# Reading a nanobody interface on CasB

A phenylalanine projecting from a helix marked the centre of this site on CasB, a subunit of the CRISPR Cascade complex from Nitrosomonas sp. Nm166. The binder was a nanobody of 121 residues. Every structure and every effect on binding described here came from computation rather than experiment.

Target sequence: MLRLLYCLPLIRHQDNGDSLGKALAKADINEKRLFMVIRSQEPNDLIQLRRLLKQAEPQLDWLSTAKTLYYWNDLAKRQLLEDFFFYQNIKMTA

Starting nanobody: QVQLVESGGGLVQAGGSLRLSCAASGFTLSGAEVHWYRQAPGKEREWVAAIRLSIGETHYADSVKGRFTISRDNAKNTVYLQMNSLKPEDTAVYYCNVRRVGRSYGYESYWGQGTQVTVSA

A model of the two together, with the target as the first chain:
């Protein structure tokens, strides 16, 4: 809940928009910064995530992003990382 | 011990077909990404295809779309690359690459040793 409210103003909706992980990869966010968010506790994870969102200015699918931020559980974090690395790798090979 | 073994390579005439296999041992492929790469002599390694096993999403390089199909058999812990309408330019060593997010959120990447595919005119 707090995570959604703190980060929500930085989320720009787009129909068929990217997942958070895909958007961060497209914005060339360094994976070490993403790991810092994933492995941190409140409030540092919120602070670092907000900084990433300001840099990336992502256009996202609002509902999927809101679910990720709301639950922020092991599954959500794994899916975020899987999306990030997959699209980072495809981008490098394309 | 994580091991990946590619198999199914060989010599085939142009227009023919081969099915490559990437068999994993030491872990279950569920939730992983499996990529196929190829490298021809004197050329840089080229990405060919990928499957995201958690959702079944597939992606292909433009050079192989419509000719190659990636699939899986979870019971055998194996991913396949069906290669149809083969051309001499498909000649290369084909590599399986498995990627996953581990328990500590570490990104893990494993490579097989490769299997030679040779397509004769």
């Amino acid at each position: 809940m707090l995570r959604l409210l703190y980060c929500l103003p930085l989320i720009r909706h787009q129909d068929n928009g990217d997942s958070l992980g895909k958007a961060l990869a497209k914005a060339d966010i360094n994976e070490k910064r993403l790991f810092m968010v994933i492995r941190s506790q409140e409030p540092n994870d919120l602070i670092q995530l907000r900084r990433l969102l300001k840099q990336a200015e992502p256009q996202l699918d609002w509902l999927s992003t809101a679910k990720t931020l709301y639950y922020w559980n092991d599954l959500a974090k794994r899916q975020l990382l899987e999306d990030f690395f997959f699209y980072q790798n495809i981008k490098m090979t394309a | 011990q994580v091991q990946l073994v590619e198999s199914g390579g060989g010599l085939v005439q142009a227009g023919g077909s081969l099915r490559l296999s990437c068999a994993a041992s030491g872990f279950t492929l569920s939730g992983a990404e499996v990529h196929w790469y190829r490298q021809a002599p004197g050329k840089e390694r080229e990405w060919v295809a990928a499957i995201r096993l958690s959702i079944g999403e597939t992606h292909y390089a433009d050079s192989v779309k419509g000719r190659f199909t990636i699939s899986r058999d979870n019971a055998k812990n194996t991913v396949y690359l069906q290669m149809n309408s083969l051309k001499p330019e498909d000649t290369a060593v084909y590599y399986c690459n498995v990627r996953r997010v581990g328990r500590s959120y570490g990104y893990e990447s494993y490579w097989g040793q490769g299997t030679q595919v040779t397509v004769s005119a």

Residues are numbered sequentially along each chain, without an antibody numbering scheme. At the start, the binder's Glu33, His35, Ala50, Arg52 and His59 surrounded the central phenylalanine, the target's Phe86. The binder's CDR3 loop stretched across the target from Asn89 to Ile38. Each trial was compared with the parent sequence, meaning the best design up to that point.

## Trial 1: Y105I/Y107W

With Y105I/Y107W present, the binder's predicted hold loosened. In CDR3, Tyr105 had lain against the target's Ile38, Lys77, Arg78 and Leu81 and hydrogen-bonded to Asp74. The binder's Tyr107 had met the target's Phe85 and hydrogen-bonded to Asn89. Both hydroxyls were removed, but the variant could not be placed reliably, leaving the cause open. The parent sequence stayed.

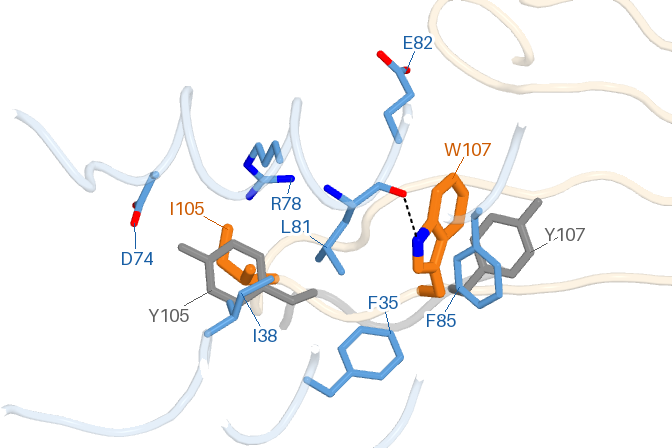
Y105I/Y107W near the target's Asp74, Arg78 and Phe85, with old side chains gray, new ones orange and target residues blue. Throughout, dashed lines are the polar contacts of just the one model drawn; the text counts only contacts that most of the models share.

## Trial 2: A50I/Y105G

Carrying A50I/Y105G, the binder was predicted to bind about as well as the parent sequence. Ile50 in CDR2 touched the target's Phe86, as alanine had. Gly105 only grazed the target, and the binder's Ser104 lost its backbone hydrogen bond to the target's Arg39. However, the binder's Glu33 gained hydrogen bonds to the target's Asn89 and the Phe86 backbone, perhaps compensating. Neither change was kept.

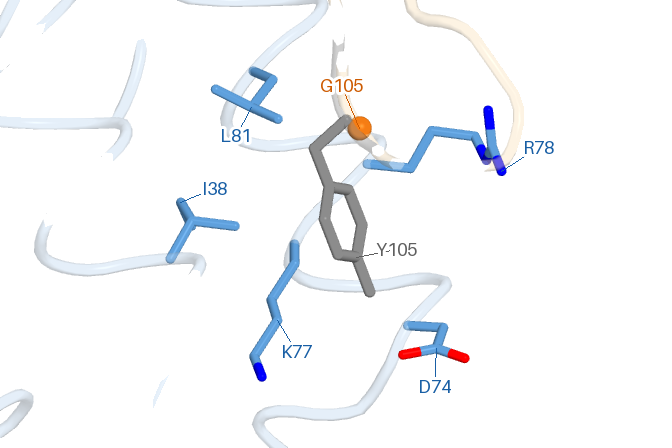
Y105G beside the target's Ile38, Asp74, Lys77, Arg78 and Leu81.

## Trial 3: R52M/Y105R

The computed expectation was that R52M/Y105R weakened binding. Arg52 in CDR2 had rested against the target's Phe86 and formed a salt bridge with Asp83, which methionine cannot make. Arginine at 105 risked repulsion from the target's Lys77 and Arg78. No dependable structure emerged to test either explanation, and both changes were dropped.

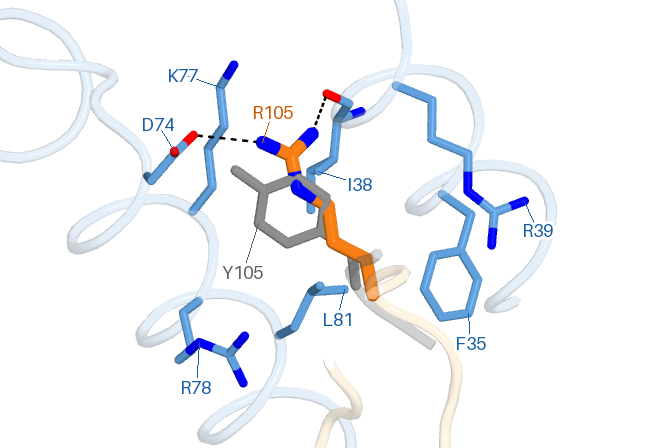
Y105R with the target's Arg39, Asp74, Lys77 and Arg78.

## Trial 4: R52F/Y105S

R52F/Y105S loosened the modelled hold on the target. Phenylalanine offered the target's Phe86 an aromatic partner but gave Asp83 nothing polar, while serine lacked the reach of the binder's Tyr105. The binding arrangement was uncertain, and the parent sequence was retained.

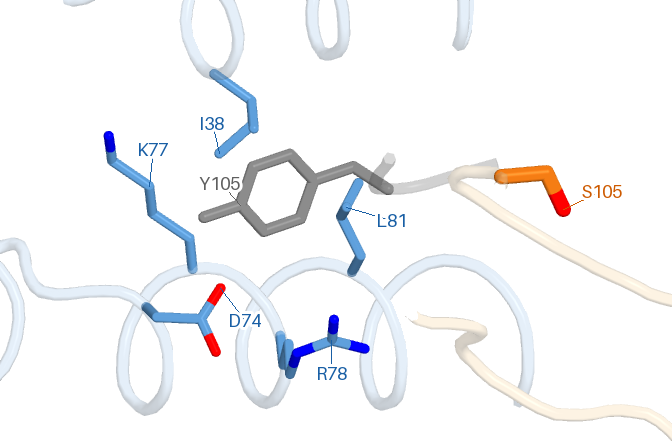
Y105S laid onto the earlier design's pose, near the target's Asp74, Arg78 and Leu81.

## Trial 5: G31H/R52Y

With G31H/R52Y, the binder was predicted to bind better. His31 in CDR1 merely brushed the target's Gln79 and Glu82. Tyr52 gave up the salt bridge but lay against the target's Glu82, Asp83 and Phe86, hydrogen-bonding to Gln79 and to both the side chain and backbone of Asp83. The binder's Glu33 also gained hydrogen bonds to the target's Asn89 and the Phe86 backbone, while its His35 and Ala50 lost contact with Phe86.

A ring bearing a hydroxyl plausibly suited this mixed aromatic and acidic patch, although the trial did not isolate it. This variant became the parent sequence.

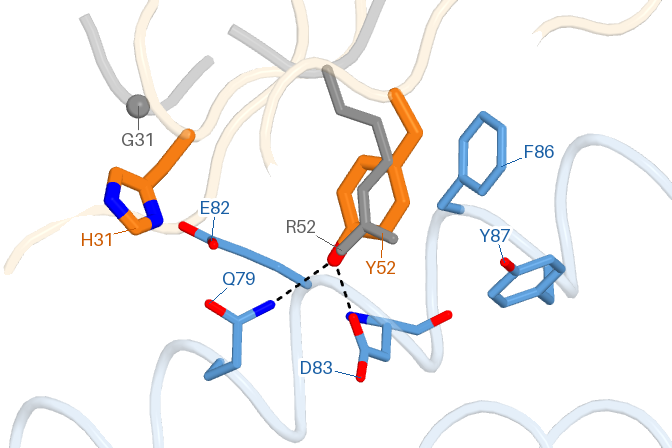
G31H/R52Y facing the target's Gln79, Glu82, Asp83 and Phe86.

## Trial 6: R103L/Y107D

R103L/Y107D was expected to weaken binding greatly. Arg103 in CDR3 had only skimmed the target's Asp74 and Arg78. The likelier liability was Asp107, which replaced a ring with a short, charged group beside the target's hydrophobic Phe85. No reliable complex was available to check this, and the pair was set aside.

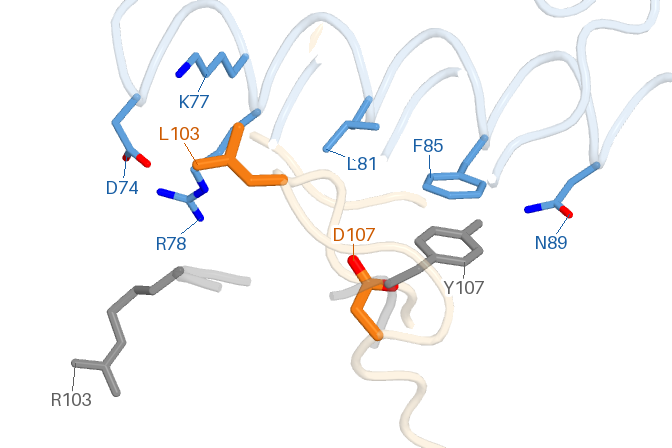
R103L/Y107D laid onto the earlier design's pose, near the target's Asp74, Arg78, Phe85 and Asn89.

## Trial 7: Y52N/V101T

Once Y52N/V101T was present, the predicted hold loosened sharply. Asparagine can hydrogen-bond but has no ring to cover the target's Phe86. Threonine put a hydroxyl where Val101 of CDR3 had met the target's Arg78, Leu81 and Glu82. Either loss of nonpolar surface may have mattered, but the variant's position was unresolved. It was not kept.

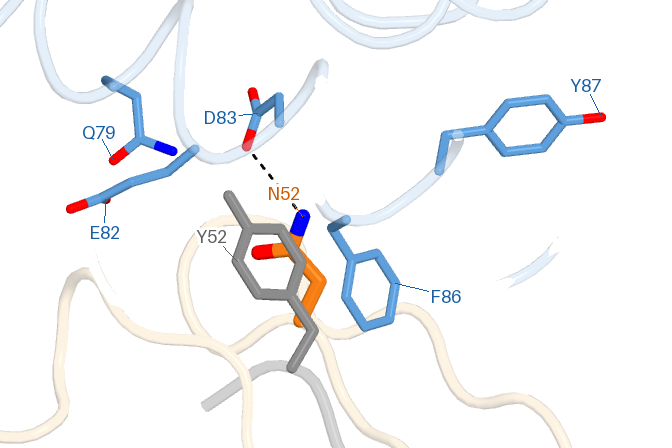
Y52N with the target's Gln79, Glu82, Asp83 and Phe86.

## Trial 8: S54A/V101I

Carrying S54A/V101I, the binder was modelled as binding much like the parent sequence. Ile101 kept the backbone hydrogen bond to the target's Arg78 and extended to Phe85. Ala54 in CDR2 lost serine's faint contact with the target's Gln79, and the binder's Tyr52 lost its hydrogen bond to that residue. Gains and losses may have cancelled, and the parent sequence stood.

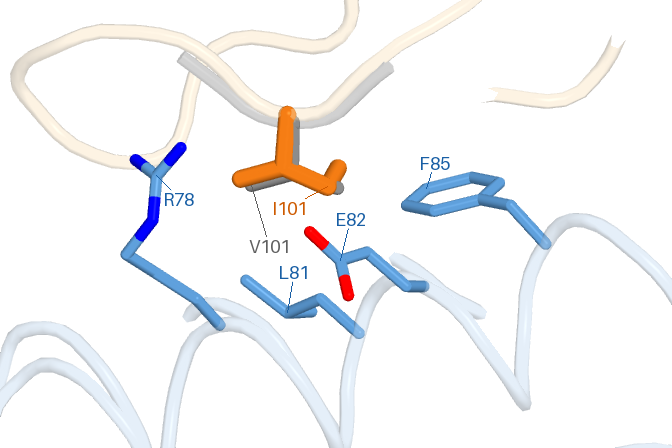
V101I among the target's Arg78, Leu81, Glu82 and Phe85.

## Trial 9: R99I/Y105W

The prediction was that R99I/Y105W severely weakened binding. Isoleucine could not replace the hydrogen bond from Arg99 in CDR3 to the target's Asn89, and tryptophan brought a larger, rigid ring system to the patch around the target's Arg78. The modelling settled on no clear arrangement, and the pair was discarded.

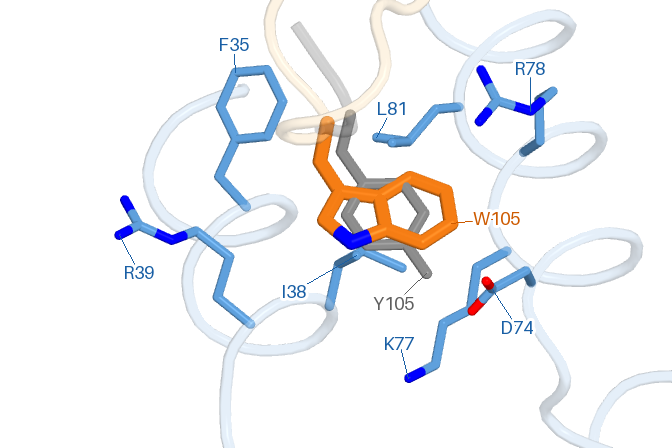
Y105W beside the target's Ile38, Lys77, Arg78 and Leu81.

## Trial 10: R99I/Y105L

With R99I/Y105L in place, the predicted hold tightened. Ile99 hardly reached the target's Asn89. Leu105 gave up tyrosine's contacts with the target's Ile38, Asp74 and Leu81 but still lay against Lys77 and Arg78, whose long carbon stems can accommodate a nonpolar neighbour. The binder's Val101 newly touched the target's Phe85.

This variant differed from trial 9 only at position 105, so leucine was clearly favored over tryptophan there, possibly because it was less bulky. The mostly reduced contacts did not readily explain the gain over the parent sequence. Both changes were carried forward.

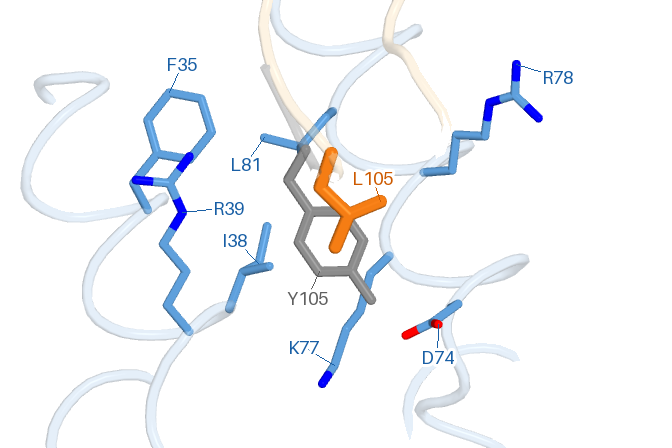
Y105L beside the target's Ile38, Lys77, Arg78 and Leu81.

## Trial 11: Y52W/Y107F

Bearing Y52W/Y107F, the binder was predicted to bind far worse. Both positions stayed aromatic but lost their hydroxyls, where the binder's Tyr52 had hydrogen-bonded to the target's Asp83 and its Tyr107 to the target's Asn89. Rings alone were perhaps insufficient, or tryptophan too bulky. No trustworthy structure distinguished these possibilities, and both tyrosines stayed.

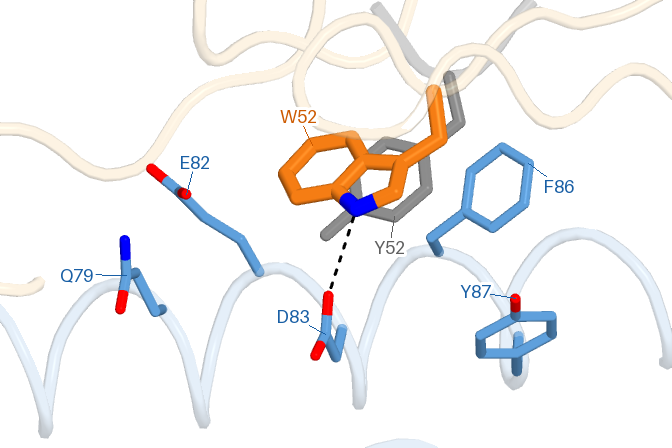
Y52W near the target's Glu82, Asp83, Phe86 and Tyr87.

## Trial 12: H31G/V101I

H31G/V101I was expected to strengthen binding. Restoring Gly31 reduced histidine's contact with the target's Glu82 to a light touch. Ile101 kept valine's backbone hydrogen bond to the target's Arg78 and the same neighbours, Arg78, Leu81, Glu82 and Phe85.

Its extra carbon may have filled that space better, but V101I had brought no net gain in trial 8, so the credit remained uncertain. That His31 was dispensable did point to Tyr52 as the useful change in trial 5. This variant became the parent sequence.

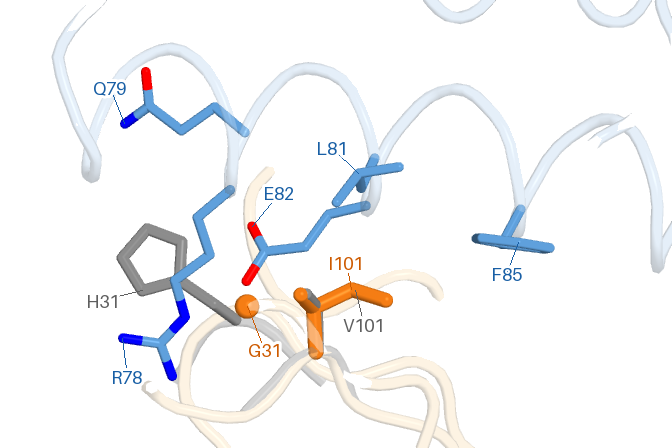
H31G/V101I with the target's Arg78, Leu81, Glu82 and Phe85.

## Trial 13: Y52Q/L105G

With Y52Q/L105G present, the computed hold became much looser. Glutamine removed the ring beside the target's Phe86, and glycine removed the side chain against the target's Lys77 and Arg78. Gly105 had been tolerated in trial 2, in a different background, which cast more suspicion on Gln52. The variant could not be positioned with confidence and was dropped.

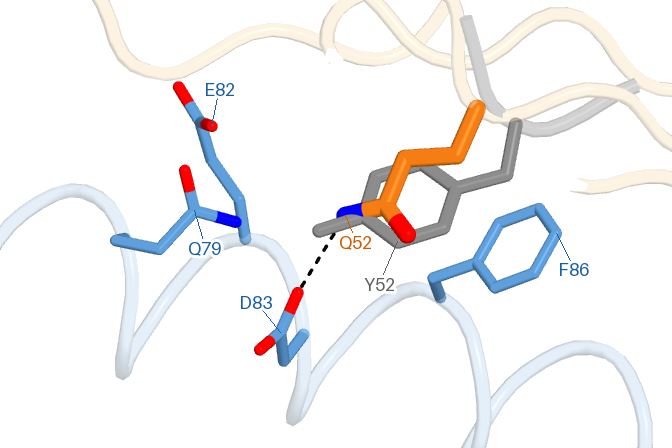
Y52Q facing the target's Gln79, Glu82, Asp83 and Phe86.

## Trial 14: G31L/E33D

Carrying G31L/E33D, the binder was modelled as binding much worse. Aspartate kept the charge of Glu33 in CDR1 but was a carbon shorter, perhaps too short to reach the target's Asn89 and the Phe86 backbone. Leu31 added a greasy side chain near the target's acidic Glu82. The complex was too uncertain to assign blame, and neither change was kept.

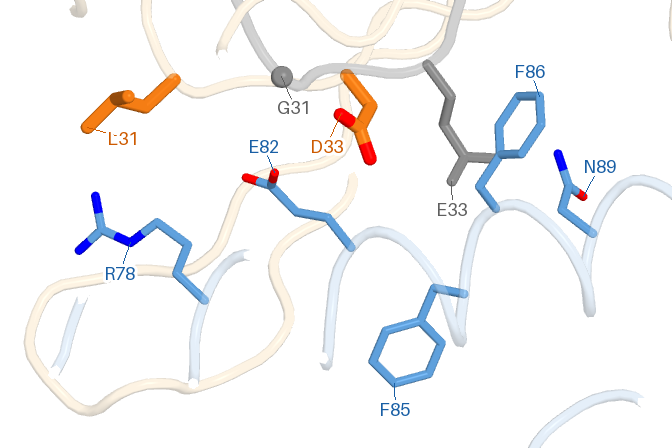
G31L/E33D near the target's Glu82, Phe86 and Asn89.

## Trial 15: G31I/R100I

The forecast was that G31I/R100I weakened binding substantially. Arg100 in CDR3 had sat near the target's like-charged Arg78, so its removal might have relieved repulsion. It may also have supported the loop, however, and a branched Ile31 may have fitted poorly near the target's Glu82. No credible structure settled the question, and the parent sequence remained.

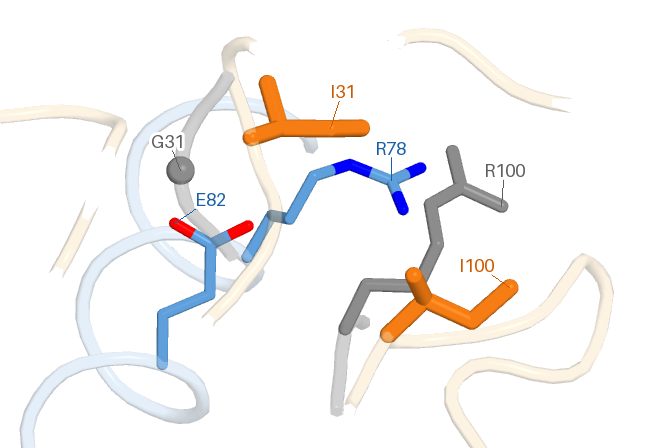
G31I/R100I with the target's Arg78 and Glu82.

## Trial 16: I101P/L105G

I101P/L105G greatly loosened the predicted hold. Proline lacks a backbone NH and restricts loop shape, which could have disrupted the backbone hydrogen bond from the binder's position 101 to the target's Arg78. Gly105 removed further contact with that same arginine. The binding geometry remained undetermined, and the pair was discarded.

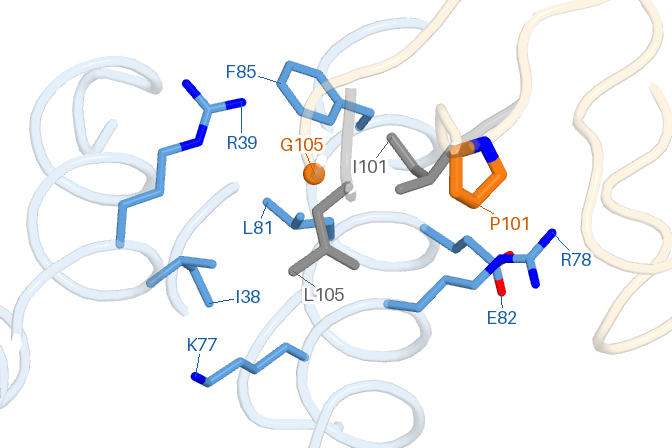
I101P/L105G laid onto the earlier design's pose, near the target's Lys77, Arg78, Leu81 and Phe85.

## Trial 17: E33W/G102W

With E33W/G102W, the binder was predicted to bind far worse. Trp33 lay against the target's Phe85 and Phe86 but lost glutamate's hydrogen bonds, while Trp102, like glycine, only grazed the target's Arg78. The binder's Tyr52 lost its bond to the target's Asp83 backbone, and its Tyr107 lost its bond to the target's Asn89. New packing by the binder's His35, Trp47 and Ala50 apparently could not repay these polar losses. The changes were not kept.

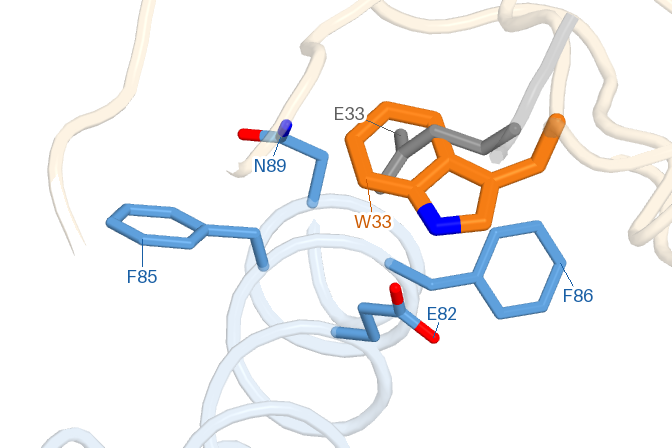
E33W among the target's Glu82, Phe85, Phe86 and Asn89.

## The resulting design

The best design came from trial 12 and differed from the start by R52Y/R99I/V101I/Y105L. It was predicted to bind far better than the starting nanobody, with moderate confidence in the modelled interface.

Final nanobody: QVQLVESGGGLVQAGGSLRLSCAASGFTLSGAEVHWYRQAPGKEREWVAAIYLSIGETHYADSVKGRFTISRDNAKNTVYLQMNSLKPEDTAVYYCNVIRIGRSLGYESYWGQGTQVTVSA

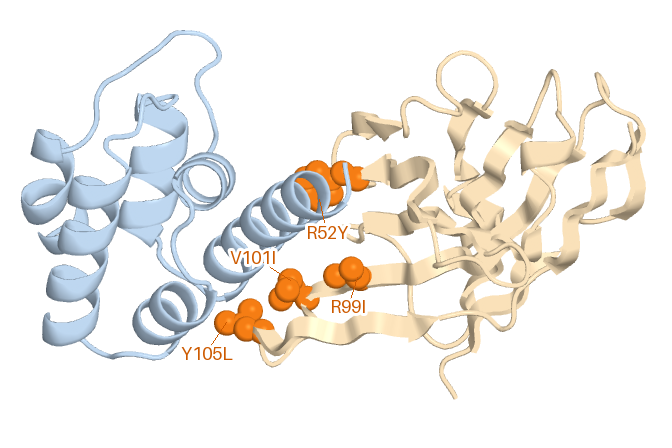
The whole final complex, with the target pale blue, the binder pale orange and side chains that differ from the start as orange spheres.

## What this target wanted

The predictions favored packing combined with hydrogen bonds around the target's Phe85 and Phe86. That meant tyrosine at binder position 52 for the target's Asp83 and Phe86, glutamate at 33 for Asn89 and the Phe86 backbone, and tyrosine at 107 for Phe85 and Asn89. The binder's Trp47, Glu57 and His59, never varied, extended the interface over the target's Tyr87, Ile90, Thr93 and Ala94.

Near the target's Arg78, the predictions favored medium-sized aliphatic side chains: isoleucine or valine at binder position 101, with its backbone hydrogen bond intact, and leucine at 105. Glycine sufficed at 31, and position 99 did not need arginine.

They disfavored tryptophan at 105 and every variant that replaced Glu33, Tyr52 or Tyr107, as well as those with leucine or isoleucine at 31, or threonine or proline at 101. Because changes came in pairs, most of these cautions applied to combinations rather than to single residues.